The starting design was a 70-residue helical minibinder directed against a STAS/SEC14 domain-containing protein. All structures and effects on binding described here were computed rather than measured, and may be mistaken.

Target sequence: MFNVTVDIERGCFESTIFGFWTLETISDFHRAVTEAGRRIQATGRAPISLCDYTGAMTQSQEVIAALTKMMENPIVRSRRVAMYTGDVMPRMQAVRATRNRPEFRFFTDKDEARAWLFAEEGDVSPQPVAA

Starting binder sequence: MDQKELSKIANKLAKELLKIRRELKKSGKFSDEELREIIKSAFEIVGILLGQDEFFKKAFEDFDYYVKNQ

Predicted starting complex, target first:
């Protein structure tokens, strides 16, 4: 399952991902984040996003393969995506699934994820953040 | 096997193997390739014992990518 909420004032959408997913869940999620991104783009801003992945289970091979393919072809691309994770195996799955998306950064601490995502210096940080 | 239980086992295995890999690498006695083969074998054995060969083969691939790209 998932939830997506949009903060227009901050140009950010937040997603929460939990449980086991299906191919239908992936399709619905892709649609939801695309809509969220388009709402932010309509204000003249490139979106950023925060993803709570702490509730995700280890997904099936089929689901991860489908997620990987969708990640390689985003409809609306955020300039930064911060994901924070709980369990080790779901994190490993997500890191591999997003390997071709350099705007993704992984954290284990929500406050660190938010600090990186909303960094003030130039609103764009070219420096890599240590894991 | 219950999908929830399988997920729990894979997560616990990955977590413990990360810890063991770190300790073995720190010992200086094993090459990265030797560590990779040890880890691969561990995932394979658990897959065979649980009748979940493909699931744990993919879990190893996720693990292997993760450690190579830290």
């Amino acid at each position: 399952m998932f939830n997506v909420t949009v903060d227009i004032e901050r140009g950010c959408f937040e997603s929460t991902i939990f449980g086991f997913w299906t191919l239908e869940t992936i399709s619905d999620f892709h649609r939801a984040v695309t809509e969220a991104g388009r709402r932010i783009q309509a204000t003249g801003r490139a979106p950023i996003s925060l993803c709570d992945y702490t509730g995700a289970m280890t997904q099936s091979q089929e689901v991860i393969a489908a997620l990987t393919k969708m990640m390689e072809n985003p409809i609306v691309r955020s300039r930064r995506v911060a994901m924070y994770t709980g369990d080790v195996m779901p994190r490993m799955q997500a890191v591999r699934a997003t390997r071709n998306r350099p705007e993704f950064r992984f954290f284990t601490d929500k406050d660190e994820a938010r600090a990186w995502l909303f960094a003030e210096e130039g609103d764009v940080s070219p420096q890599p953040v240590a894991a | 096997m219950d999908q929830k239980e399988l997920s729990k086992i894979a997560n616990k295995l990955a977590k413990e193997l990360l810890k063991i890999r770190r300790e073995l690498k720190k010992s200086g006695k094993f090459s990265d390739e030797e560590l990779r083969e040890i880890i691969k074998s561990a995932f394979e054995i658990v897959g065979i014992l649980l009748g979940q060969d493909e699931f744990f083969k993919k879990a190893f691939e996720d693990f292997d990518y993760y450690v190579k790209n830290q």

The binder met the target through helices 1 and 3. On helix 1, Gln3, Lys4 and Ser7 lay against target Phe20, Ser7 hydrogen-bonded to target Thr58, and Asn11 bonded to the backbone of target Val88 and Met89. Binder Leu18, Asp62, Phe63 and Tyr66 surrounded target Met92. On helix 3, Glu61 and Asp62 formed salt bridges with target Arg96, Tyr66 hydrogen-bonded to target Arg91, and Phe55 rested on target Thr58.

## Trial 1

Changing binder lysine 15 to glutamate increased predicted affinity. Both side chains reached from helix 1 to target Val88, but the glutamate also placed a negative charge near target Asp87. Such proximity is normally unfavourable, so the contacts did not explain the gain. This variant became the current lead.

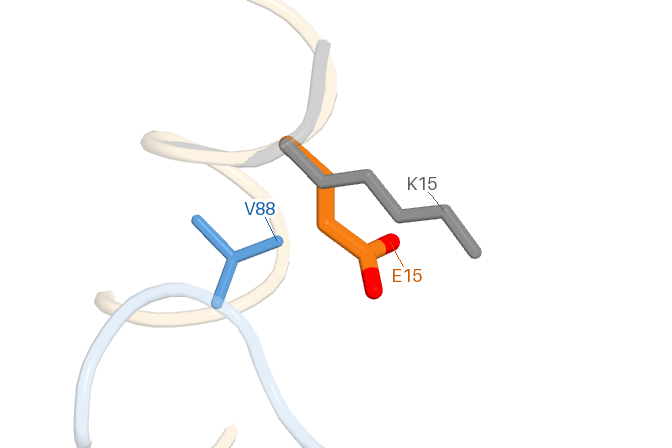
Lysine 15 to glutamate beside target Val88, with the old side chain in gray, the new one in orange and target residues in blue. In every panel, a dashed line is a polar contact in that particular model; the text counts only contacts that most of the models share.

## Trial 2

With lysine 4 to leucine and phenylalanine 63 to valine, predicted binding was far weaker. Binder Leu4 still touched target Phe20, while Val63 retained target Met92 and added Met89. Binder Leu18, however, lost a contact with target Val88. A small, branched valine may have supported the interface less well than the ring, although the substitutions were not separated. Neither was kept.

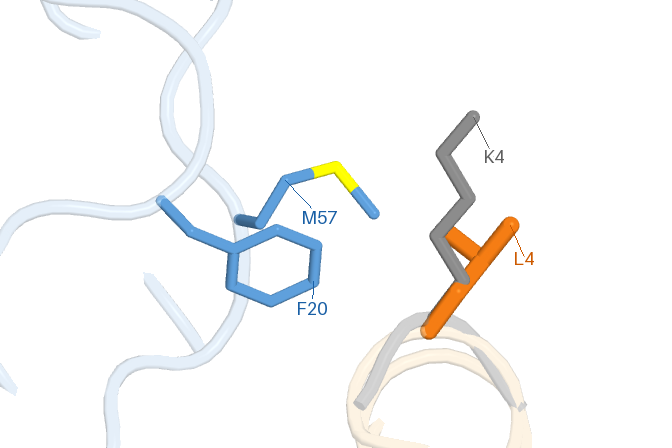
Lysine 4 to leucine, with target Phe20 and Met57.

## Trial 3

The substitution of glutamate 23 to lysine left predicted affinity about the same. Neither residue at this helix 1 position made a lasting contact with the target, which probably explains why a charge reversal was tolerated. The current lead kept its glutamate.

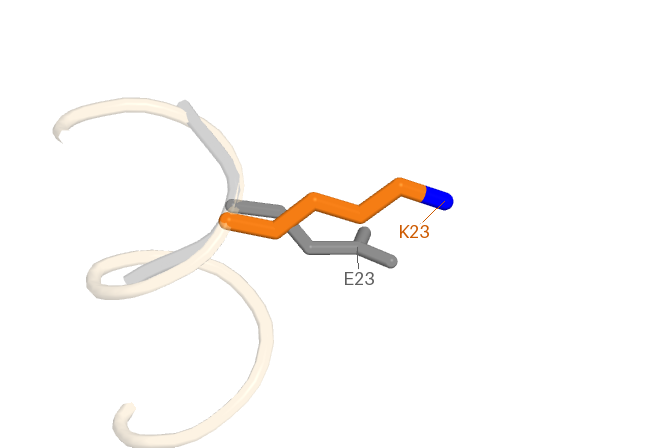
Glutamate 23 to lysine, with no target residue near enough to be drawn.

## Trial 4

Lysine 4 to tyrosine, serine 7 to leucine, phenylalanine 55 to threonine and tyrosine 65 to leucine were introduced together, and predicted affinity fell sharply. The binder could no longer be placed reliably, so its new contacts were unknown. Leucine lacks the hydroxyl with which binder Ser7 could bond to target Thr58, and the rings that had met target Thr58, Gln61, Val95, Arg96 and Arg99 were gone. Any of these losses could have contributed, and the set was discarded.

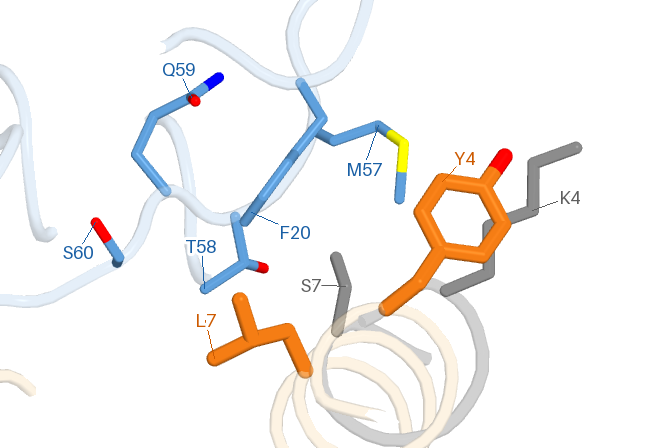
Serine 7 to leucine and lysine 4 to tyrosine, with target Phe20 and Met57 through Ser60.

## Trial 5

Shortening leucine 18 to alanine was expected to reduce affinity. The leucine had extended from helix 1 to target Val88 and Met92, whereas alanine held neither. Binder Ser7 gained contacts with target Met57 and Thr58, but these apparently did not compensate for the uncovered hydrophobic patch. Leucine was retained.

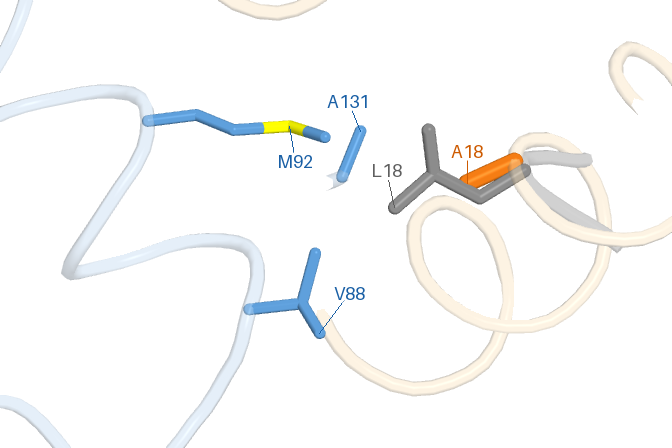
Leucine 18 to alanine, with target Val88, Met92 and Ala131.

## Trial 6

Pairing glutamate 15 to methionine with aspartate 62 to tyrosine greatly decreased predicted affinity. The binder adopted a different pose, with its Met15 against target Met57 instead of Val88, and its Tyr62 against target Met1, Phe20 and Thr22. Binder Asp62 had sat among target Met89, Met92 and Gln93 while pairing with Arg96, a site that may not accommodate a large neutral ring. The current lead was unchanged.

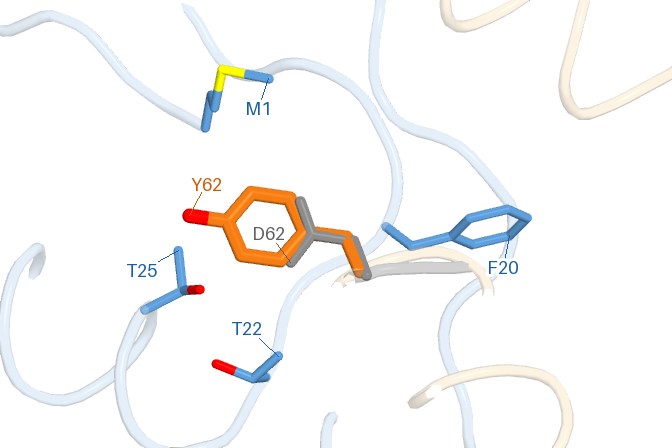
Aspartate 62 to tyrosine, with the old binder laid onto the new pose near target Met1, Phe20, Thr22 and Thr25.

## Trial 7

After asparagine 11 to glutamate and alanine 59 to asparagine, predicted binding was stronger. Binder Glu11 preserved the hydrogen bonds to the backbone of target Val88 and Met89, and binder Asn59 touched Met89 as alanine had. A carboxylate is a good acceptor for backbone amides, which may have outweighed its closeness to target Asp87. Binder Glu15 meanwhile lost its proximity to that aspartate and to target Val88. Both substitutions were carried forward, with the credit unassigned.

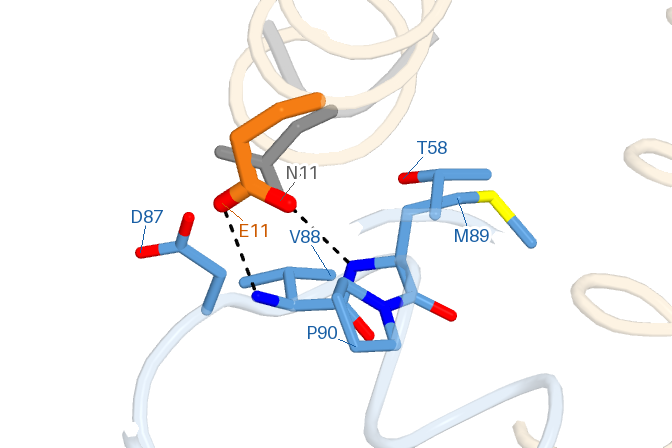
Asparagine 11 to glutamate, with target Thr58 and Asp87 through Pro90.

## Trial 8

Glutamine 3 to phenylalanine and asparagine 59 to tyrosine together caused a large fall in predicted affinity. Binder Phe3 kept target Phe20 and also reached Gln59 and Ser60. Binder Tyr59 kept target Met89 and gained Thr58, while binder Phe55 lost its contact with that threonine. The tyrosine may therefore have crowded out its helix 3 neighbour. Neither substitution was adopted.

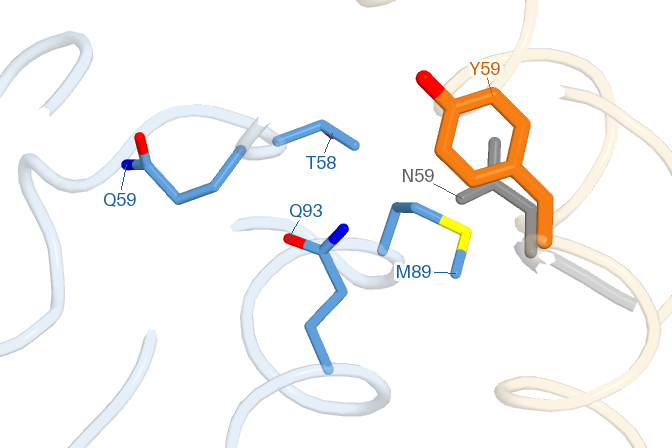
Asparagine 59 to tyrosine, with target Thr58, Gln59, Met89 and Gln93.

## Trial 9

The combination of lysine 4 to glutamate, arginine 21 to tyrosine, lysine 58 to serine and asparagine 69 to glutamine was expected to enhance affinity. Binder Glu4 stayed against target Phe20, and positions 21 and 69 remained out of steady contact. Binder Ser58 only grazed target Gln61 and Arg96, where lysine had leaned on Gln61. Elsewhere, binder Glu15 regained target Val88 and binder Phe55 reached target Ser60. Removing positive charge may have suited a surface bearing several arginines, but no single cause was isolated. All four substitutions entered the current lead.

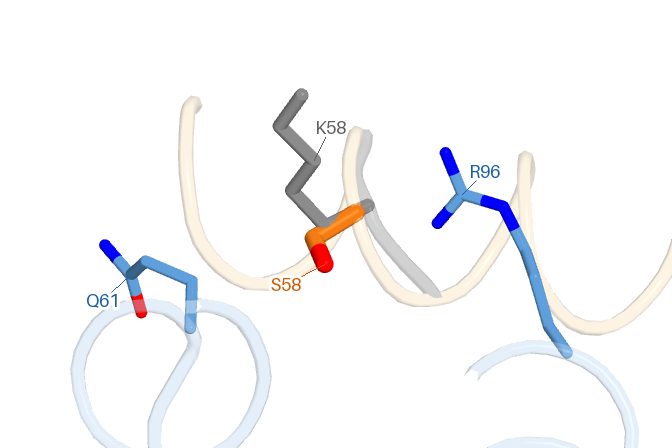
Lysine 58 to serine, with target Gln61 and Arg96.

## Trial 10

Helix 3 received phenylalanine 55 to tyrosine, glutamate 61 to isoleucine, aspartate 62 to asparagine and tyrosine 66 to tryptophan, and predicted affinity decreased. Binder Tyr55 kept the phenylalanine's contacts, Ile61 settled against target Arg96, and Trp66 reached the target's C-terminal residues. However, position 62 lost its salt bridge to target Arg96, position 66 its hydrogen bond to target Arg91, and binder Ser7 its bond to the target Thr58 backbone. The extra packing seemingly could not replace these polar interactions, and the set was dropped.

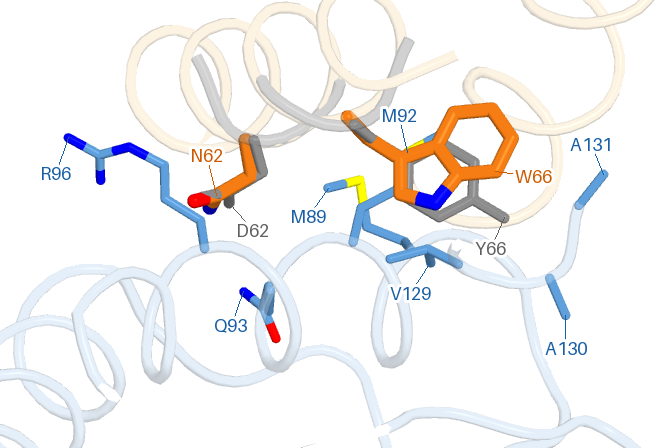
Tyrosine 66 to tryptophan and aspartate 62 to asparagine, with target residues including Met92, Arg96 and Val129 through Ala131.

## Trial 11

With alanine 14 to leucine, glutamate 15 to serine, arginine 22 to tyrosine and phenylalanine 55 to asparagine, predicted binding became much weaker. Binder Leu14 extended beyond target Met89 to Val88 and Met92, while binder Ser15 and Tyr22 made no persistent contact. Position 55 exchanged ring contacts with target Thr58 and Ser60 for a hydrogen bond to the backbone of target Gln61. Crowding at position 14 and loss of the ring were both plausible causes. The current lead stood.

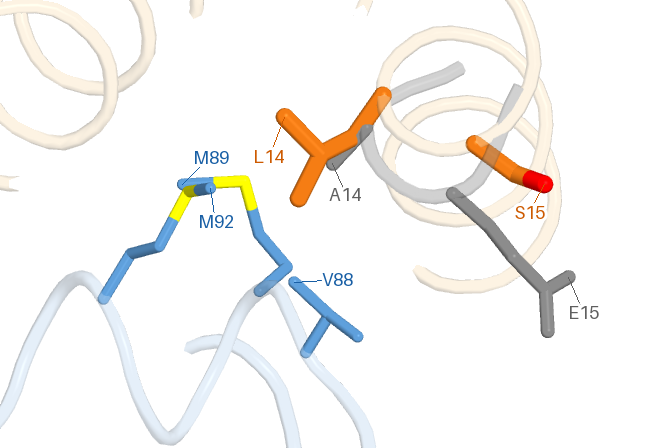
Alanine 14 to leucine and glutamate 15 to serine, with target Val88, Met89 and Met92.

## Trial 12

Tested alone, glutamine 3 to phenylalanine made little difference to predicted affinity and was not kept. The ring again added target Gln59 and Ser60 to the existing Phe20 contact, without evident benefit. This suggested that binder Tyr59 had been the main liability in trial 8, although the current lead had changed in between.

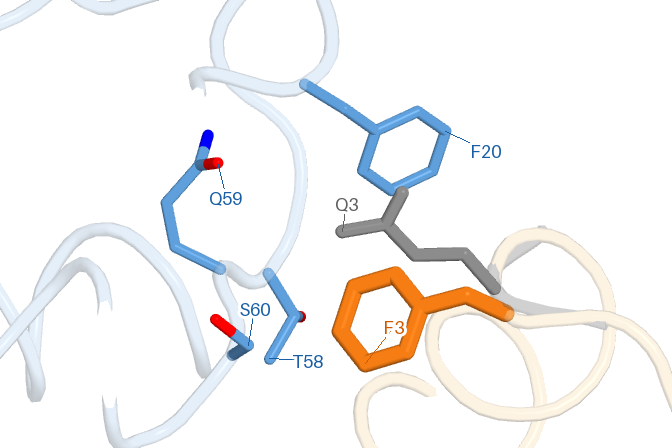
Glutamine 3 to phenylalanine, with target Phe20, Thr58, Gln59 and Ser60.

## Trial 13

Glutamate 4 to arginine, asparagine 59 to glutamine, aspartate 62 to serine and tyrosine 66 to glutamate were together expected to reduce affinity substantially. Binder Arg4 kept target Phe20, Gln59 gained a hydrogen bond to target Gln93, and Glu66 formed a salt bridge with target Arg91. These gains were probably outweighed by losing the salt bridge from position 62 to target Arg96, the ring that had covered target Arg91 and Val95, or both. None was retained.

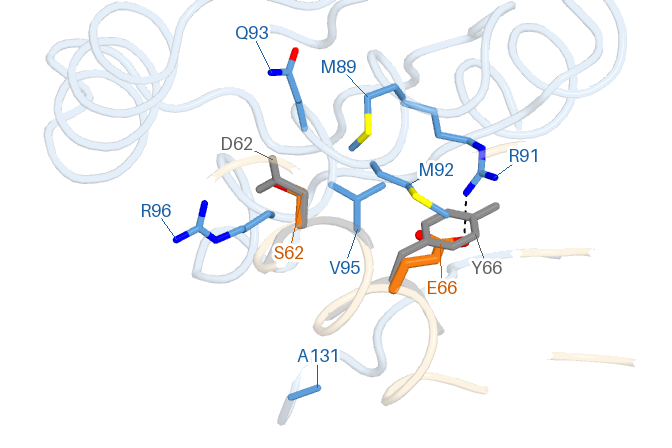
Aspartate 62 to serine and tyrosine 66 to glutamate, with target residues including Arg91, Met92, Val95 and Arg96.

## Trial 14

When glutamate 4 to aspartate, glutamate 54 to glutamine, phenylalanine 55 to histidine and tyrosine 66 to methionine were combined, predicted affinity fell steeply. Contacts at positions 4 and 54 were unchanged. Binder His55 only brushed the target around Thr58, and binder Met66 kept target Met92 and Val95 and added Ala130 but lost Arg91. A more polar ring at 55 and the missing phenol at 66 were the likelier causes. The variant was set aside.

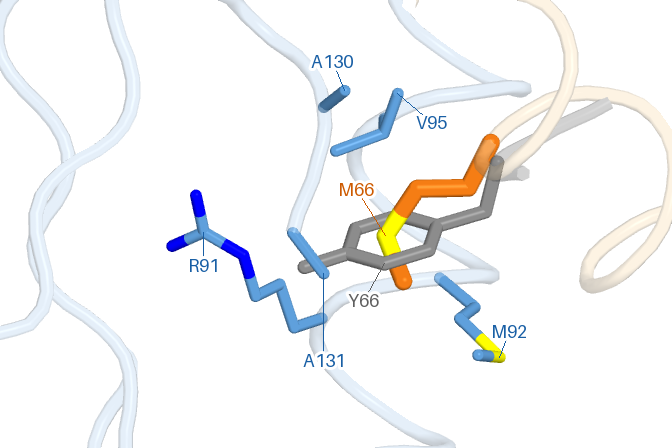
Tyrosine 66 to methionine, with target Arg91, Met92, Val95, Ala130 and Ala131.

## Trial 15

Glutamate 15 to isoleucine, arginine 22 to methionine, aspartate 62 to glutamate and glutamine 70 to isoleucine gave weaker predicted binding. Binder Ile15 still met target Val88, and positions 22 and 70 made little or no contact. Binder Glu62 preserved the salt bridge with target Arg96 but no longer touched target Met89, hinting that length mattered there as well as charge. That effect was not isolated, and the current lead remained.

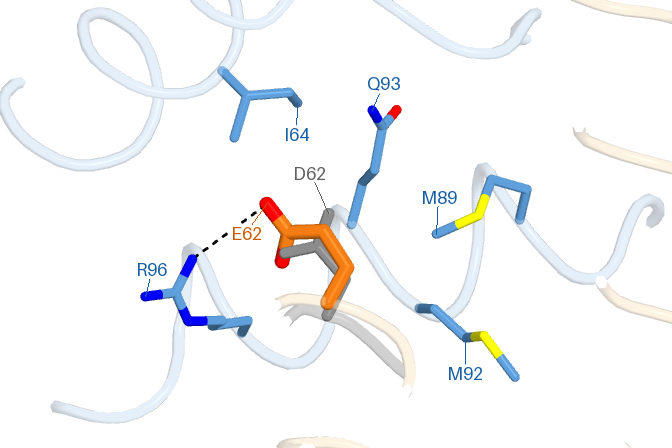
Aspartate 62 to glutamate, with target Ile64, Met89, Met92, Gln93 and Arg96.

## Trial 16

Following arginine 22 to lysine and glutamate 54 to asparagine, predicted affinity was essentially unchanged. Position 22 gave up a marginal contact with target Ala131, and position 54 continued to skim target Gln61. Both appeared too peripheral for these changes to matter, and neither was carried forward.

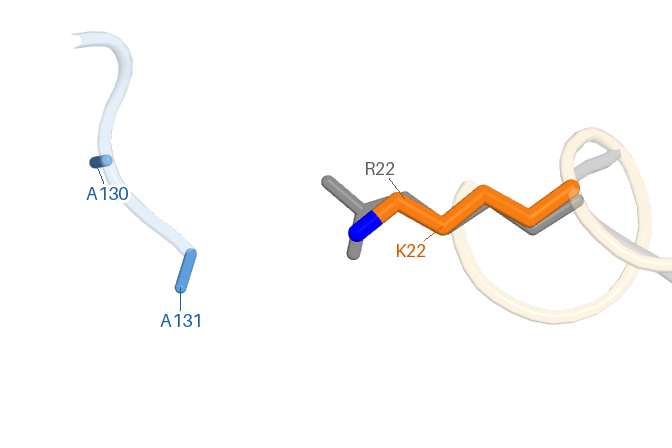
Arginine 22 to lysine, with target Ala130 and Ala131.

## Trial 17

Phenylalanine 55 to isoleucine, made with tyrosine 65 to histidine, decreased predicted affinity. Binder Ile55 lost target Thr58 and Ser60 and scarcely reached Gln61, whereas binder His65 kept the tyrosine's contacts with target Val95, Arg96 and Arg99. The contacts pointed toward position 55, though the smaller ring at 65 could also have contributed. Both original residues were kept.

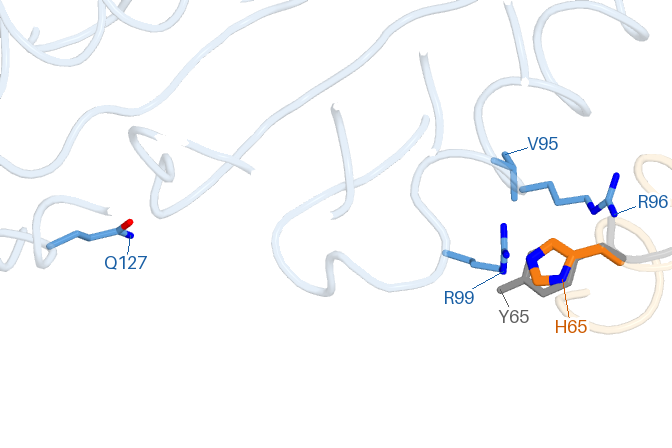
Tyrosine 65 to histidine, with target Val95, Arg96, Arg99 and Gln127.

## Trial 18

With glutamate 61 to tyrosine and tyrosine 66 to glutamate, predicted binding was far weaker. Position 61 remained at the fringe of target Arg96. Binder Glu66 again paired with target Arg91 and touched Met92, but lost Val95. As in trial 13, a salt bridge appeared to be a poor substitute for a ring that both covered the surface and hydrogen-bonded to it. The pair was rejected.

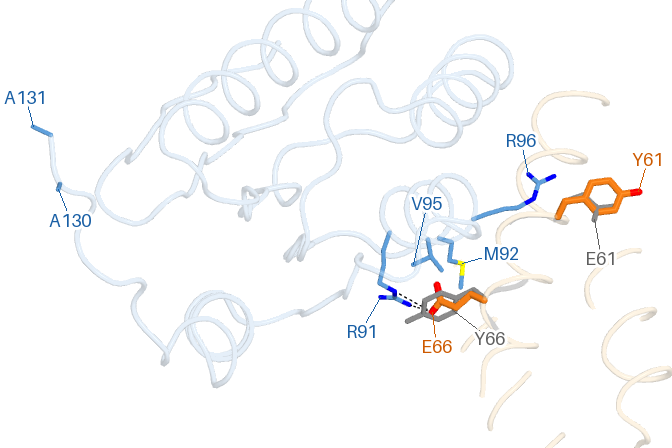
Tyrosine 66 to glutamate and glutamate 61 to tyrosine, with target residues including Arg91, Met92, Val95 and Arg96.

## The resulting design

The best design was that of trial 9, with a confidently modelled interface and much stronger predicted binding than the start. It carried lysine 4 to glutamate, asparagine 11 to glutamate, lysine 15 to glutamate, arginine 21 to tyrosine, lysine 58 to serine, alanine 59 to asparagine and asparagine 69 to glutamine.

Final binder sequence: MDQEELSKIAEKLAEELLKIYRELKKSGKFSDEELREIIKSAFEIVGILLGQDEFFKSNFEDFDYYVKQQ

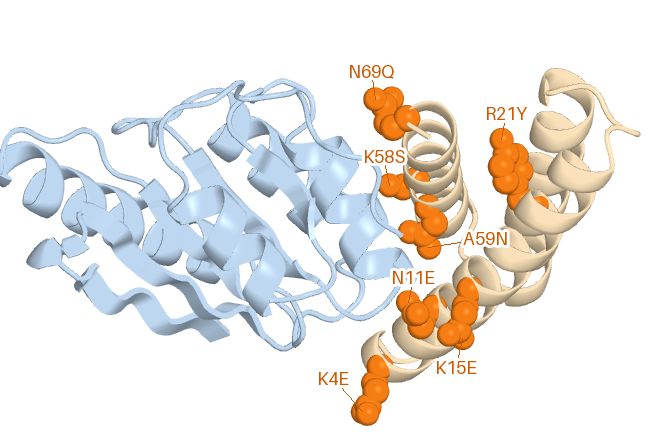
The whole final complex, with the target in pale blue, the binder in pale orange and side chains that differ from the start as orange spheres.

On helix 1, the predictions favoured a hydrogen-bond acceptor at position 11 facing the backbone of target Val88 and Met89, and a sizeable hydrophobic residue at 18 against target Met92. Small residues persisted at 7 and 14. On helix 3, they favoured phenylalanine at 55 on the target's Thr58 loop, aspartate at 62 paired with target Arg96, and tyrosines at 65 and 66 over target Val95 and the nearby arginines. Of these preferences, only that at 18 rested on a single substitution.

Every retained step made the binder more negative, although acid in place of binder Tyr66 fared poorly. The predictions disfavoured variants with bulky residues at binder positions 7, 14, 59 or 62, or without the ring at 63. Above all, they favoured preserving the existing aromatic contacts and polar anchors over trading them for new contacts.